Side-chain replacements in a nanobody against a peptidylprolyl isomerase

The starting design is a nanobody (VHH) of 126 residues, modelled against a peptidylprolyl isomerase. All structures and outcomes here are calculated, and none is measured.

Target: MGVTKETITPGNGTNYPKPGDTVTMHYTGTLENGKKFDSSRDRNEYFVTKIGVGKVIKGWDEGVPQMSLGERAKLTITPDYGYGAAGVGNGLIPGNATLIFDVELIKIN

Starting design: QVQLVESGGGPVEAGGSLRLSCAASGRTGGIALMAWFRQAPGKEREFLSVLLWANGETSIADSVKGRFTMSRDPAKITVYLQMNGLKPEDTAVYYCAAVINLILVTTNQLLNDADWGQGTQVTVSS

Predicted complex (target, then binder):
Amino acid sequence: MGVTKETITPGNGTNYPKPGDTVTMHYTGTLENGKKFDSSRDRNEYFVTKIGVGKVIKGWDEGVPQMSLGERAKLTITPDYGYGAAGVGNGLIPGNATLIFDVELIKIN
Amino acid sequence: QVQLVESGGGPVEAGGSLRLSCAASGRTGGIALMAWFRQAPGKEREFLSVLLWANGETSIADSVKGRFTMSRDPAKITVYLQMNGLKPEDTAVYYCAAVINLILVTTNQLLNDADWGQGTQVTVSS
């Protein structure tokens, strides 16, 4: 399984994103060693994207639809569902890295 | 769109130093990576360094390691390239690049997805 979700704060348990929905999110991305590589929270700006349609990394496309509205969760994403063997930024995110995202589902559509 | 403006280039004698600046403006809140590249006449654009905005960590290309360092001023949304021990072969146009988001599959790679500045010329005389 390329993504595992662990709930931090439950959502409403009834409204889940469907493929093609627009989701409004907060996120903090870290490597397994705790190194932060990106965060919408640091910018005080929500991240808005279509989900389930290949616009985001695969771990998000499969992990975020498992979250209900209002949920905060930890997504653990295997490299093949993340940035793969190539990594990002000349090794600042290394190849074959497991990614950890603390995500919050703020709004659906 | 992020707008990037490089400055600090110019003529310099071999062995000298320069500090380049790249100031970001516009929709800067999403910047995830900032990078320096250069392009010498007749050559392809060469990667020099990259900075991960979330934590300030940098990676420097082997060809300039020990001579070039990258840093930032987060309050000014600006990155710097400190270039020491300059050689005539460092003569090039130096470009700044920014990647806005690492989550979207179309915007997470430096070469194909970055916003670019117009460049600043560095000319190193012997």

Numbering runs sequentially along each chain, without an antibody numbering scheme. The binder's CDR3 sets I103 in a hydrophobic pocket formed by target Y27, F47, V56, W60 and F101, while the backbone of binder residues 102, 103 and 105 hydrogen-bonds to target Y83, I57 and K55. CDR2 lies along target K35 to D38 and the loop carrying N90 and L92. CDR1 reaches target R43.

Each candidate is built from the template, the best design so far, and compared with it. Replacements always refer to the binder.

Q: What do L33→N, S59→N and I103→L do to the starting design?

A: They make a much poorer predicted binder, which cannot be placed reliably on the target. In the template, S59 hydrogen-bonds to target N90, I103 fills the pocket and L33 grazes target V88 and G89. With no dependable new contacts to compare, the cause stays open.

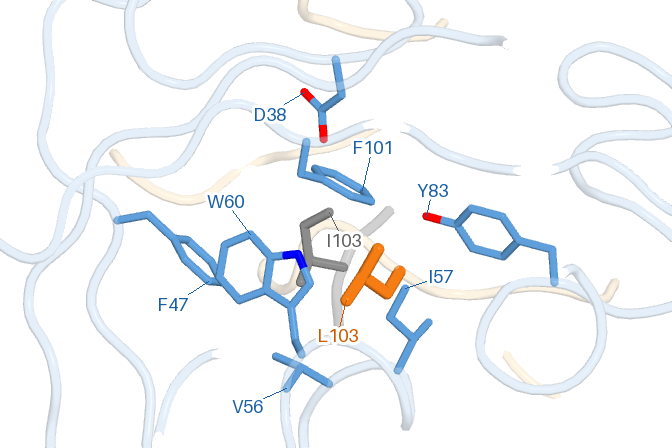
I103→L among target F47, V56, I57 and W60, with the old side chain gray, the new one orange and the target's residues blue. Dashes in these pictures mark polar contacts in a single prediction; the discussion ignores those that don't recur across predictions.

Q: How do G29→N, N55→T and L102→F fare?

A: This candidate is a far poorer predicted binder. N29 hydrogen-bonds to target E45, and F102 adds contact with target F37, D38, V88 and I93. However, T55 lacks the asparagine's bond to the backbone of target K36, and binder V105 loses its backbone bond to target K55. The added surface may come at the cost of how the loops sit.

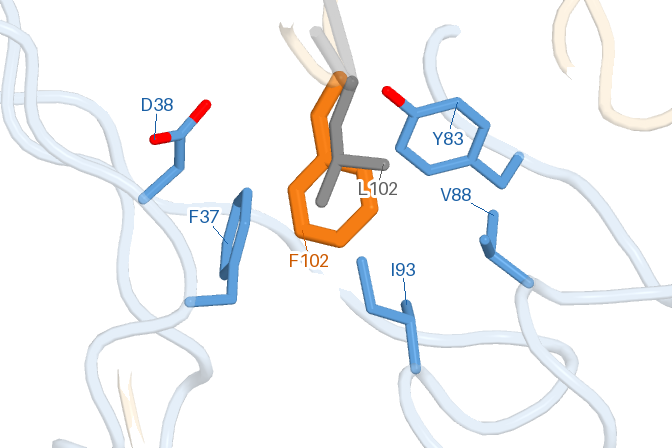
L102→F beside target F37, D38, Y83, V88 and I93.

Q: What follows from G29→K with L51→G?

A: The result is a poorer predicted binder. K29 keeps the backbone bond to target R43, and position 51 only brushes target L92, before and after. Binder R27 gains a salt bridge to target E45, while binder A54 leaves target K36. These shifts explain little, though glycine at 51 might loosen the base of CDR2.

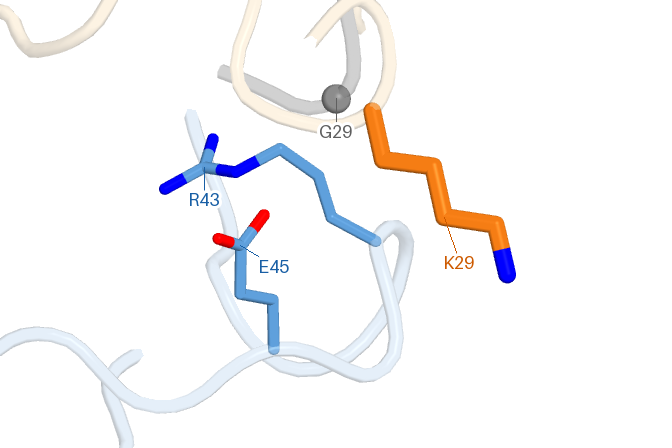
G29→K near target R43 and E45.

Q: What about G29→S, A32→D and I103→L?

A: Together they give a better predicted binder, which becomes the template. S29 hydrogen-bonds to target E45, where glycine bonded to target R43 through its backbone. D32 forms a salt bridge with R43 that alanine could not, although it lies near the like charge of target D38. L103 keeps the aromatic contacts and backbone bond, and leans on target I57 instead of V56. Since I103→L also appears in the first candidate, its effect may depend on its companions.

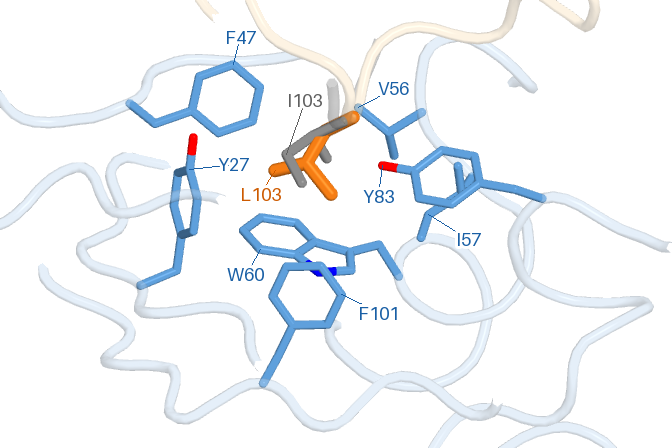
I103→L among target Y27, F47, V56, I57, W60 and F101.

Q: How does N55→Y with L103→I compare?

A: It is a much poorer predicted binder. I103 regains its original pocket contacts. Y55 gives up the bond to the backbone of target K36, rests against K36 and F37, and bonds to target D42. Its binder neighbours L52, A54 and E57 each lose a contact, suggesting that the ring displaces CDR2, but the return to isoleucine may also contribute.

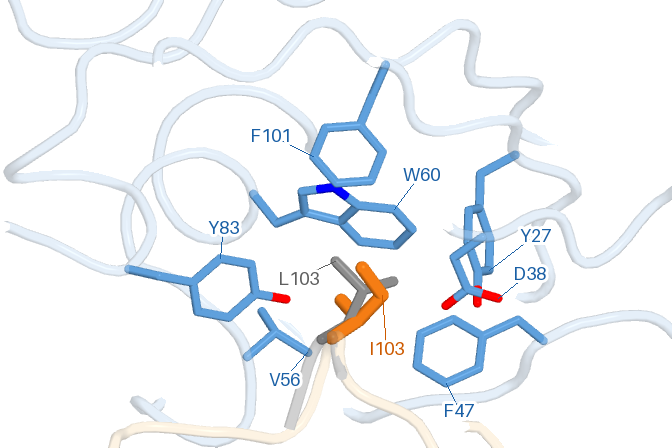
L103→I among target Y27, F47, V56, W60 and F101.

Q: What happens with G30→V, T58→I and L103→P?

A: The candidate comes out a far poorer predicted binder. Positions 30 and 58 remain marginal to the interface. P103 keeps the backbone bond to target I57 but no longer nestles against I57 or F101, and binder V105 loses its hold on target K55 and V56. Proline's short ring probably underfills the pocket and alters the loop's path.

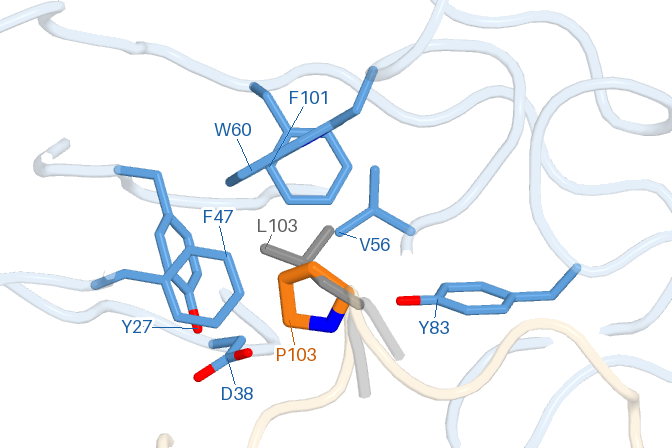
L103→P among target Y27, F47, W60 and F101.

Q: Where do S29→F, L103→S and T107→D lead?

A: They lead to a much poorer predicted binder with no trustworthy docked position. Phenylalanine cannot supply S29's side-chain bond to target E45, and serine is small and polar for leucine's aromatic pocket. Either could matter, while T107 has no lasting target contact to lose.

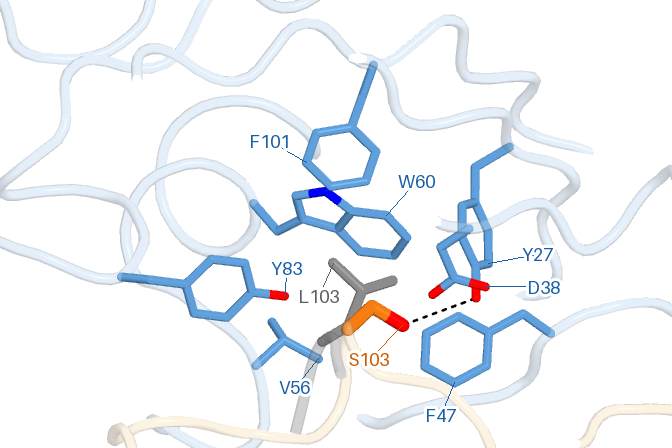
L103→S with target Y27, F47, W60 and F101.

Q: What is the effect of E57→Y, L102→I and L104→M?

A: A far poorer predicted binder results. I102 keeps the backbone bond to target Y83 and meets target F37, D38 and I93, and M104 reaches target F47. Y57 still touches target K35 but cannot form glutamate's salt bridge, and it leaves target L92. That lost charge pair is a plausible cause, as is the loss of binder V105's backbone bond to target K55.

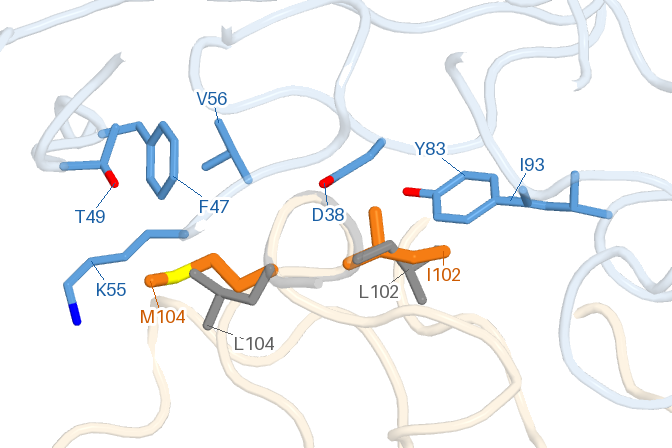
L102→I and L104→M near target D38, F47, K55, Y83 and I93.

Q: How do S29→W and L102→F perform?

A: The pair makes a much poorer predicted binder. W29 lies against target R43 and E45 without serine's hydrogen bond. F102 extends leucine's contact with target V88 to F37, D38, Y83 and I93. Both candidates with F102 fare badly, hinting that the ring is too bulky, but both also change position 29.

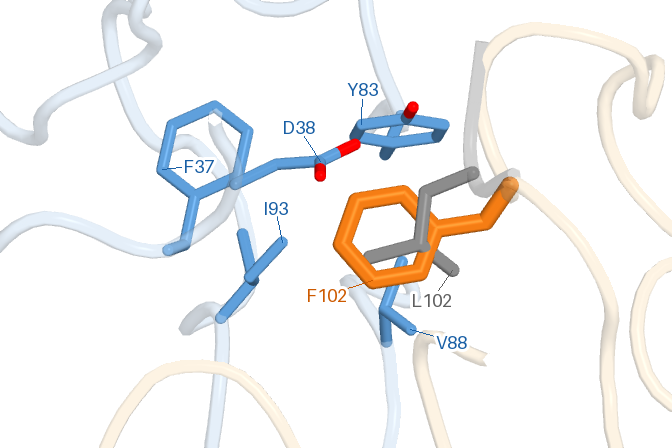
L102→F beside target F37, D38, Y83, V88 and I93.

Q: What comes of A54→I with N101→H?

A: This is a better predicted binder, and both replacements pass into the template. Alanine touches only target K36 and F37, whereas I54 also covers D38, S39 and D42. H101 stays against target F47 but drops asparagine's bond to target Y27. Binder N55 also loses its bond to target K36, and binder L52 leaves target L92. The broader reach of I54 is the likeliest gain, though histidine's share cannot be separated.

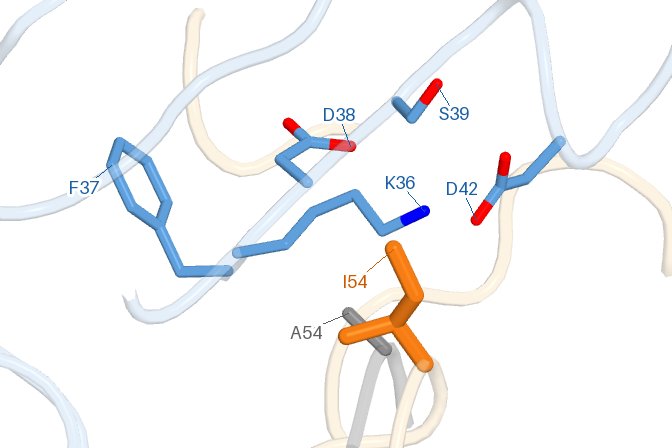
A54→I along target K36, F37, D38, S39 and D42.

Q: What do L104→Y, T106→L and N112→M bring?

A: They give an about equally good predicted binder, so the template stays. Y104 adds target F47 and V56 to leucine's contact with K55, while positions 106 and 112 have no consistent contact before or after. The pocket's rim seems to accept a ring without rewarding it.

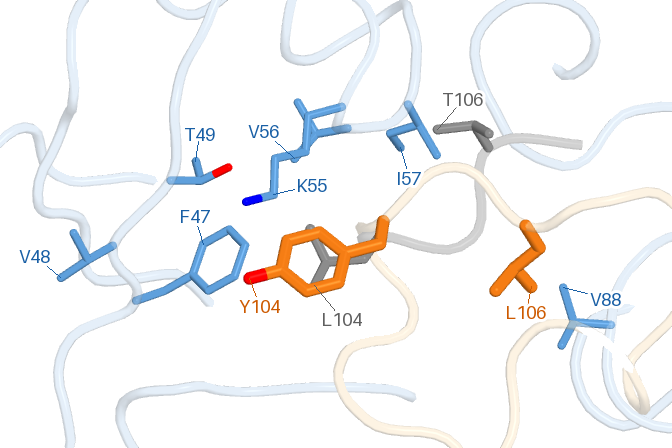
L104→Y and T106→L near target F47, K55 and V56.

Q: And L52→M with T106→L?

A: The candidate is neither a better nor a poorer predicted binder to any clear degree, and is not kept. Flexible M52 preserves leucine's contact with target F37 and reaches L92. This time L106 rests on target K55 and V56. The extra nonpolar contact apparently adds little.

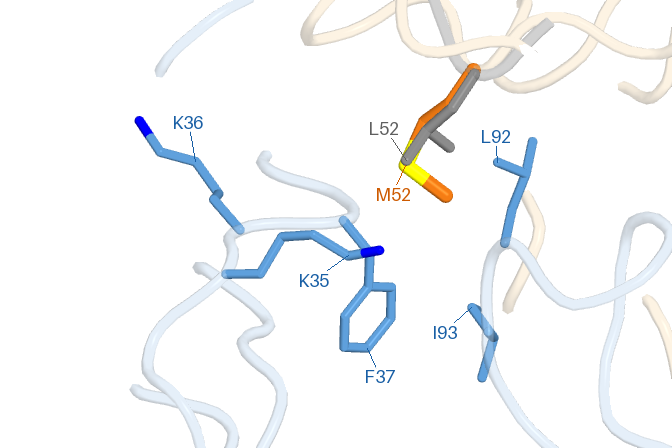
L52→M near target F37 and L92.

Q: How does the template respond to L33→P and T106→P?

A: It yields a far poorer predicted binder. Neither original residue makes much contact, and neither proline makes a steady one. Yet binder D32 loses its salt bridge to target R43, and binder L104 leaves target K55. Proline restricts the backbone, so these replacements may act by shifting their neighbours.

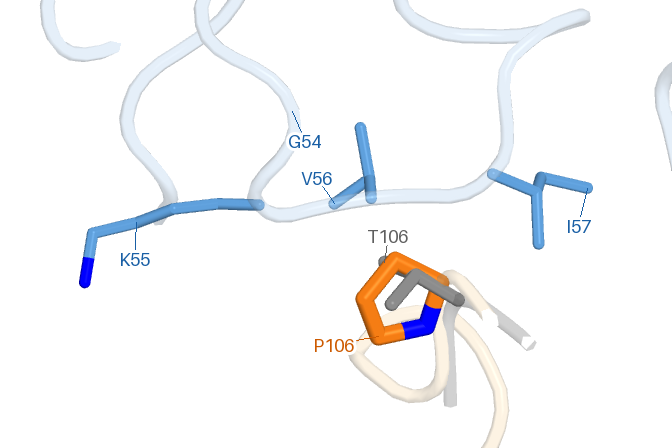
T106→P near target K55, V56 and I57.

Q: What results from L52→Y and N55→S?

A: A much poorer predicted binder emerges, and its placement is uncertain. In the template, L52 sits against target F37, and N55 only skims target K35 and K36. Tyrosine may be too wide for a spot that accepts methionine, though serine could also disturb the CDR2 turn.

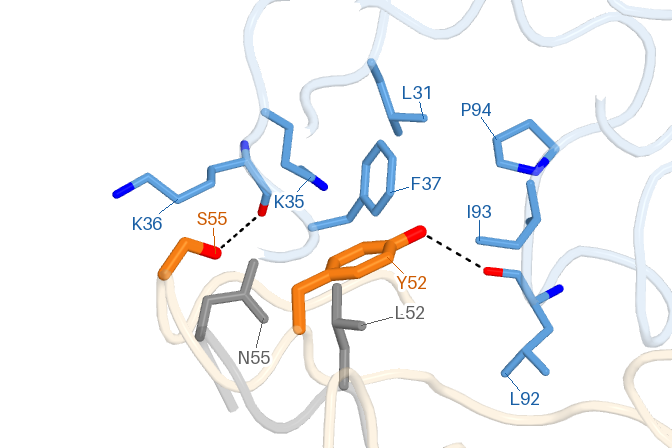
L52→Y and N55→S near target K35, K36, F37 and L92.

Q: How do D32→N, L33→A and L103→D turn out?

A: They produce a far poorer predicted binder with no reliable binding orientation. Asparagine removes the charge that pairs with target R43, alanine shortens a marginal contact residue, and aspartate offers a charge to the hydrophobic pocket. Burying that charge would probably be costly, though its effect is not isolated.

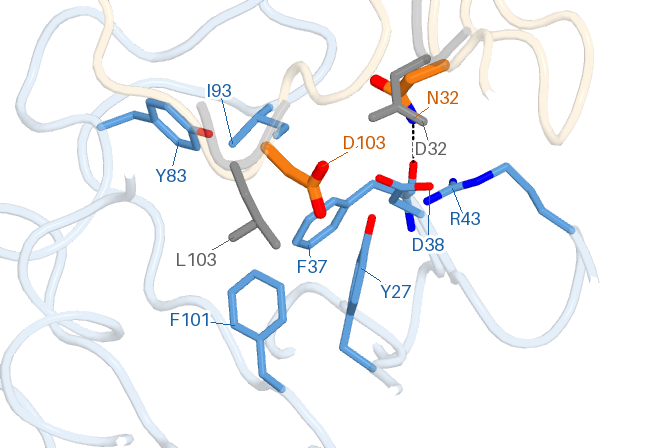
L103→D and D32→N with target Y27, D38, R43 and F101.

Q: What do D32→K, V50→N and L51→W change?

A: The design becomes a much poorer predicted binder, and no dependable complex is found. Lysine reverses the charge facing target R43. Asparagine makes a polar residue of the valine lying on target G89 and L92, and tryptophan adds bulk at a position that scarcely meets the target. Any of these could be responsible.

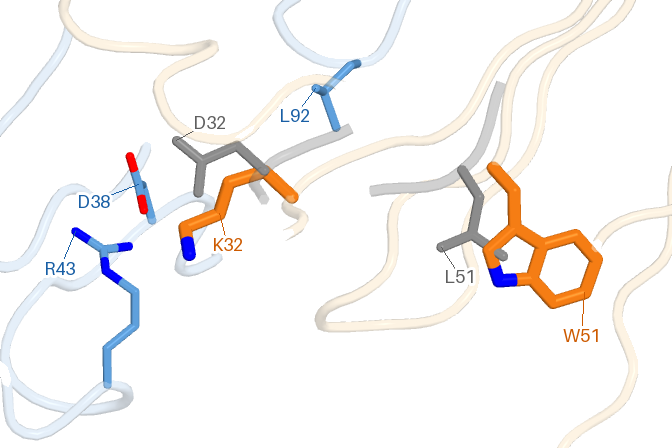
D32→K and L51→W with target D38, R43 and L92.

Q: Where do I54→V, E57→D and L102→I leave the design?

A: It remains about as good a predicted binder, and the template is unchanged. V54 holds target K36, F37 and D38 but falls short of S39 and D42. D57 keeps the salt bridge to target K35 while leaving L92, and I102 keeps the backbone bond to target Y83. Each replacement preserves its chemical character, which probably explains the tolerance and suggests that I102 alone does not account for the earlier drop with Y57 and M104.

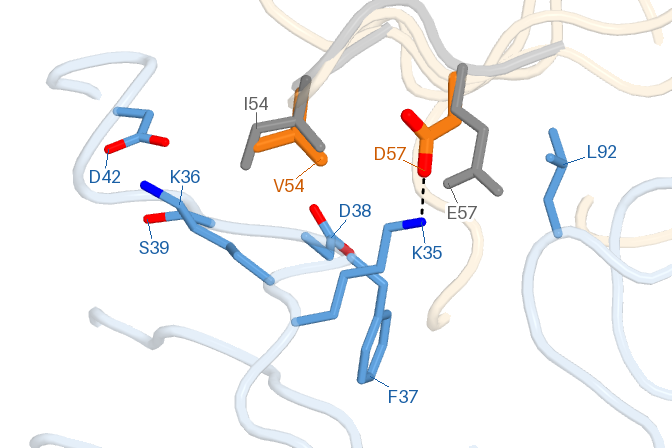
I54→V and E57→D along target K35, K36, F37, D38 and L92.

Q: What is the outcome of S29→N with I54→N?

A: The outcome is a far poorer predicted binder. N29 keeps the bond to target E45 and adds one to the backbone of R43. N54 still touches target K36 and F37 and now bonds to D42, but loses isoleucine's cover of D38 and S39. New hydrogen bonds may not repay the cost of stripping water from these amides, although the contacts leave the size of the drop unexplained.

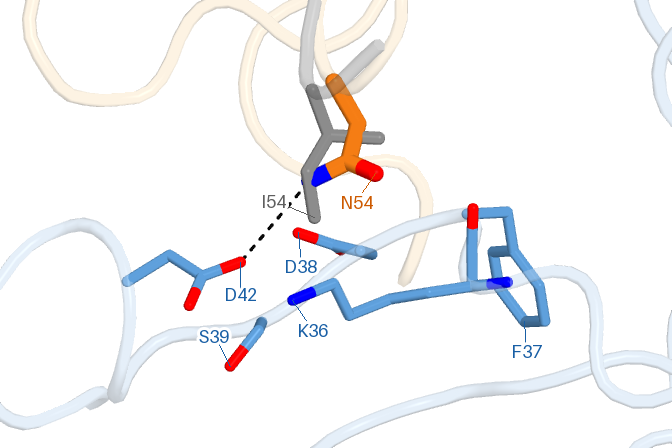
I54→N along target K36, F37, D38, S39 and D42.

Q: What do L51→A and V105→Y do?

A: As a predicted binder, this candidate is roughly level with the template and does not replace it. Position 51 still only grazes target L92. Valine at 105 by now merely brushes target I57, whereas tyrosine reaches target Y83 and V88. Binder L104 meanwhile leaves target K55, so gain and loss may cancel.

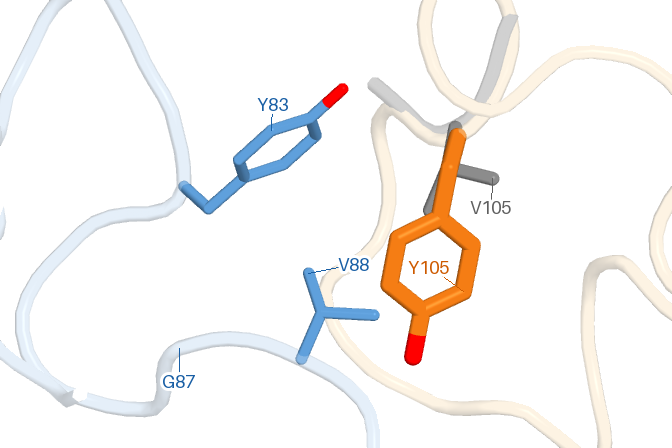
V105→Y near target Y83, G87 and V88.

The best design overall carries G29→S, A32→D, A54→I, N101→H and I103→L. It is a far better predicted binder than the start, and its interface is modelled with confidence.

Final design: QVQLVESGGGPVEAGGSLRLSCAASGRTSGIDLMAWFRQAPGKEREFLSVLLWINGETSIADSVKGRFTMSRDPAKITVYLQMNGLKPEDTAVYYCAAVIHLLLVTTNQLLNDADWGQGTQVTVSS

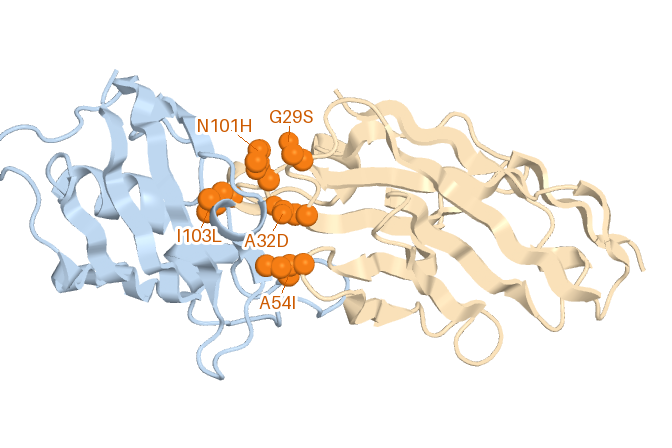
The whole final complex, with the target pale blue, the binder pale orange and the side chains that differ from the start as orange spheres.

Because replacements are always tested in groups, the lessons for single positions are inferences. The predictions favor a branched hydrophobic residue at binder 103, leucine in the best design, filling the pocket of target Y27, F47, I57, W60 and F101. Backbone bonds from binder 103 to target I57 and from binder 102 to target Y83 anchor that loop, with leucine or isoleucine suiting 102 and H101 resting on target F47.

Around the pocket, they favor acidic residues at binder 32 and 57 for target R43 and K35, and serine at 29 for target E45. Binder 54 does well with isoleucine or valine along target K36 to D38, and 52 with leucine or methionine against target F37. Binder F47, V50 and S59 hold the target loop from G89 to L92 through nonpolar contact and serine's hydrogen bonds.

The predictions argue against polar residues or proline at binder 103, loss of either acidic charge, prolines at 33 and 106 together, asparagine at 54, and large rings at 29, 52, 55 or 102. Extra bulk at 104 to 106 can be tolerated but brings no clear predicted gain.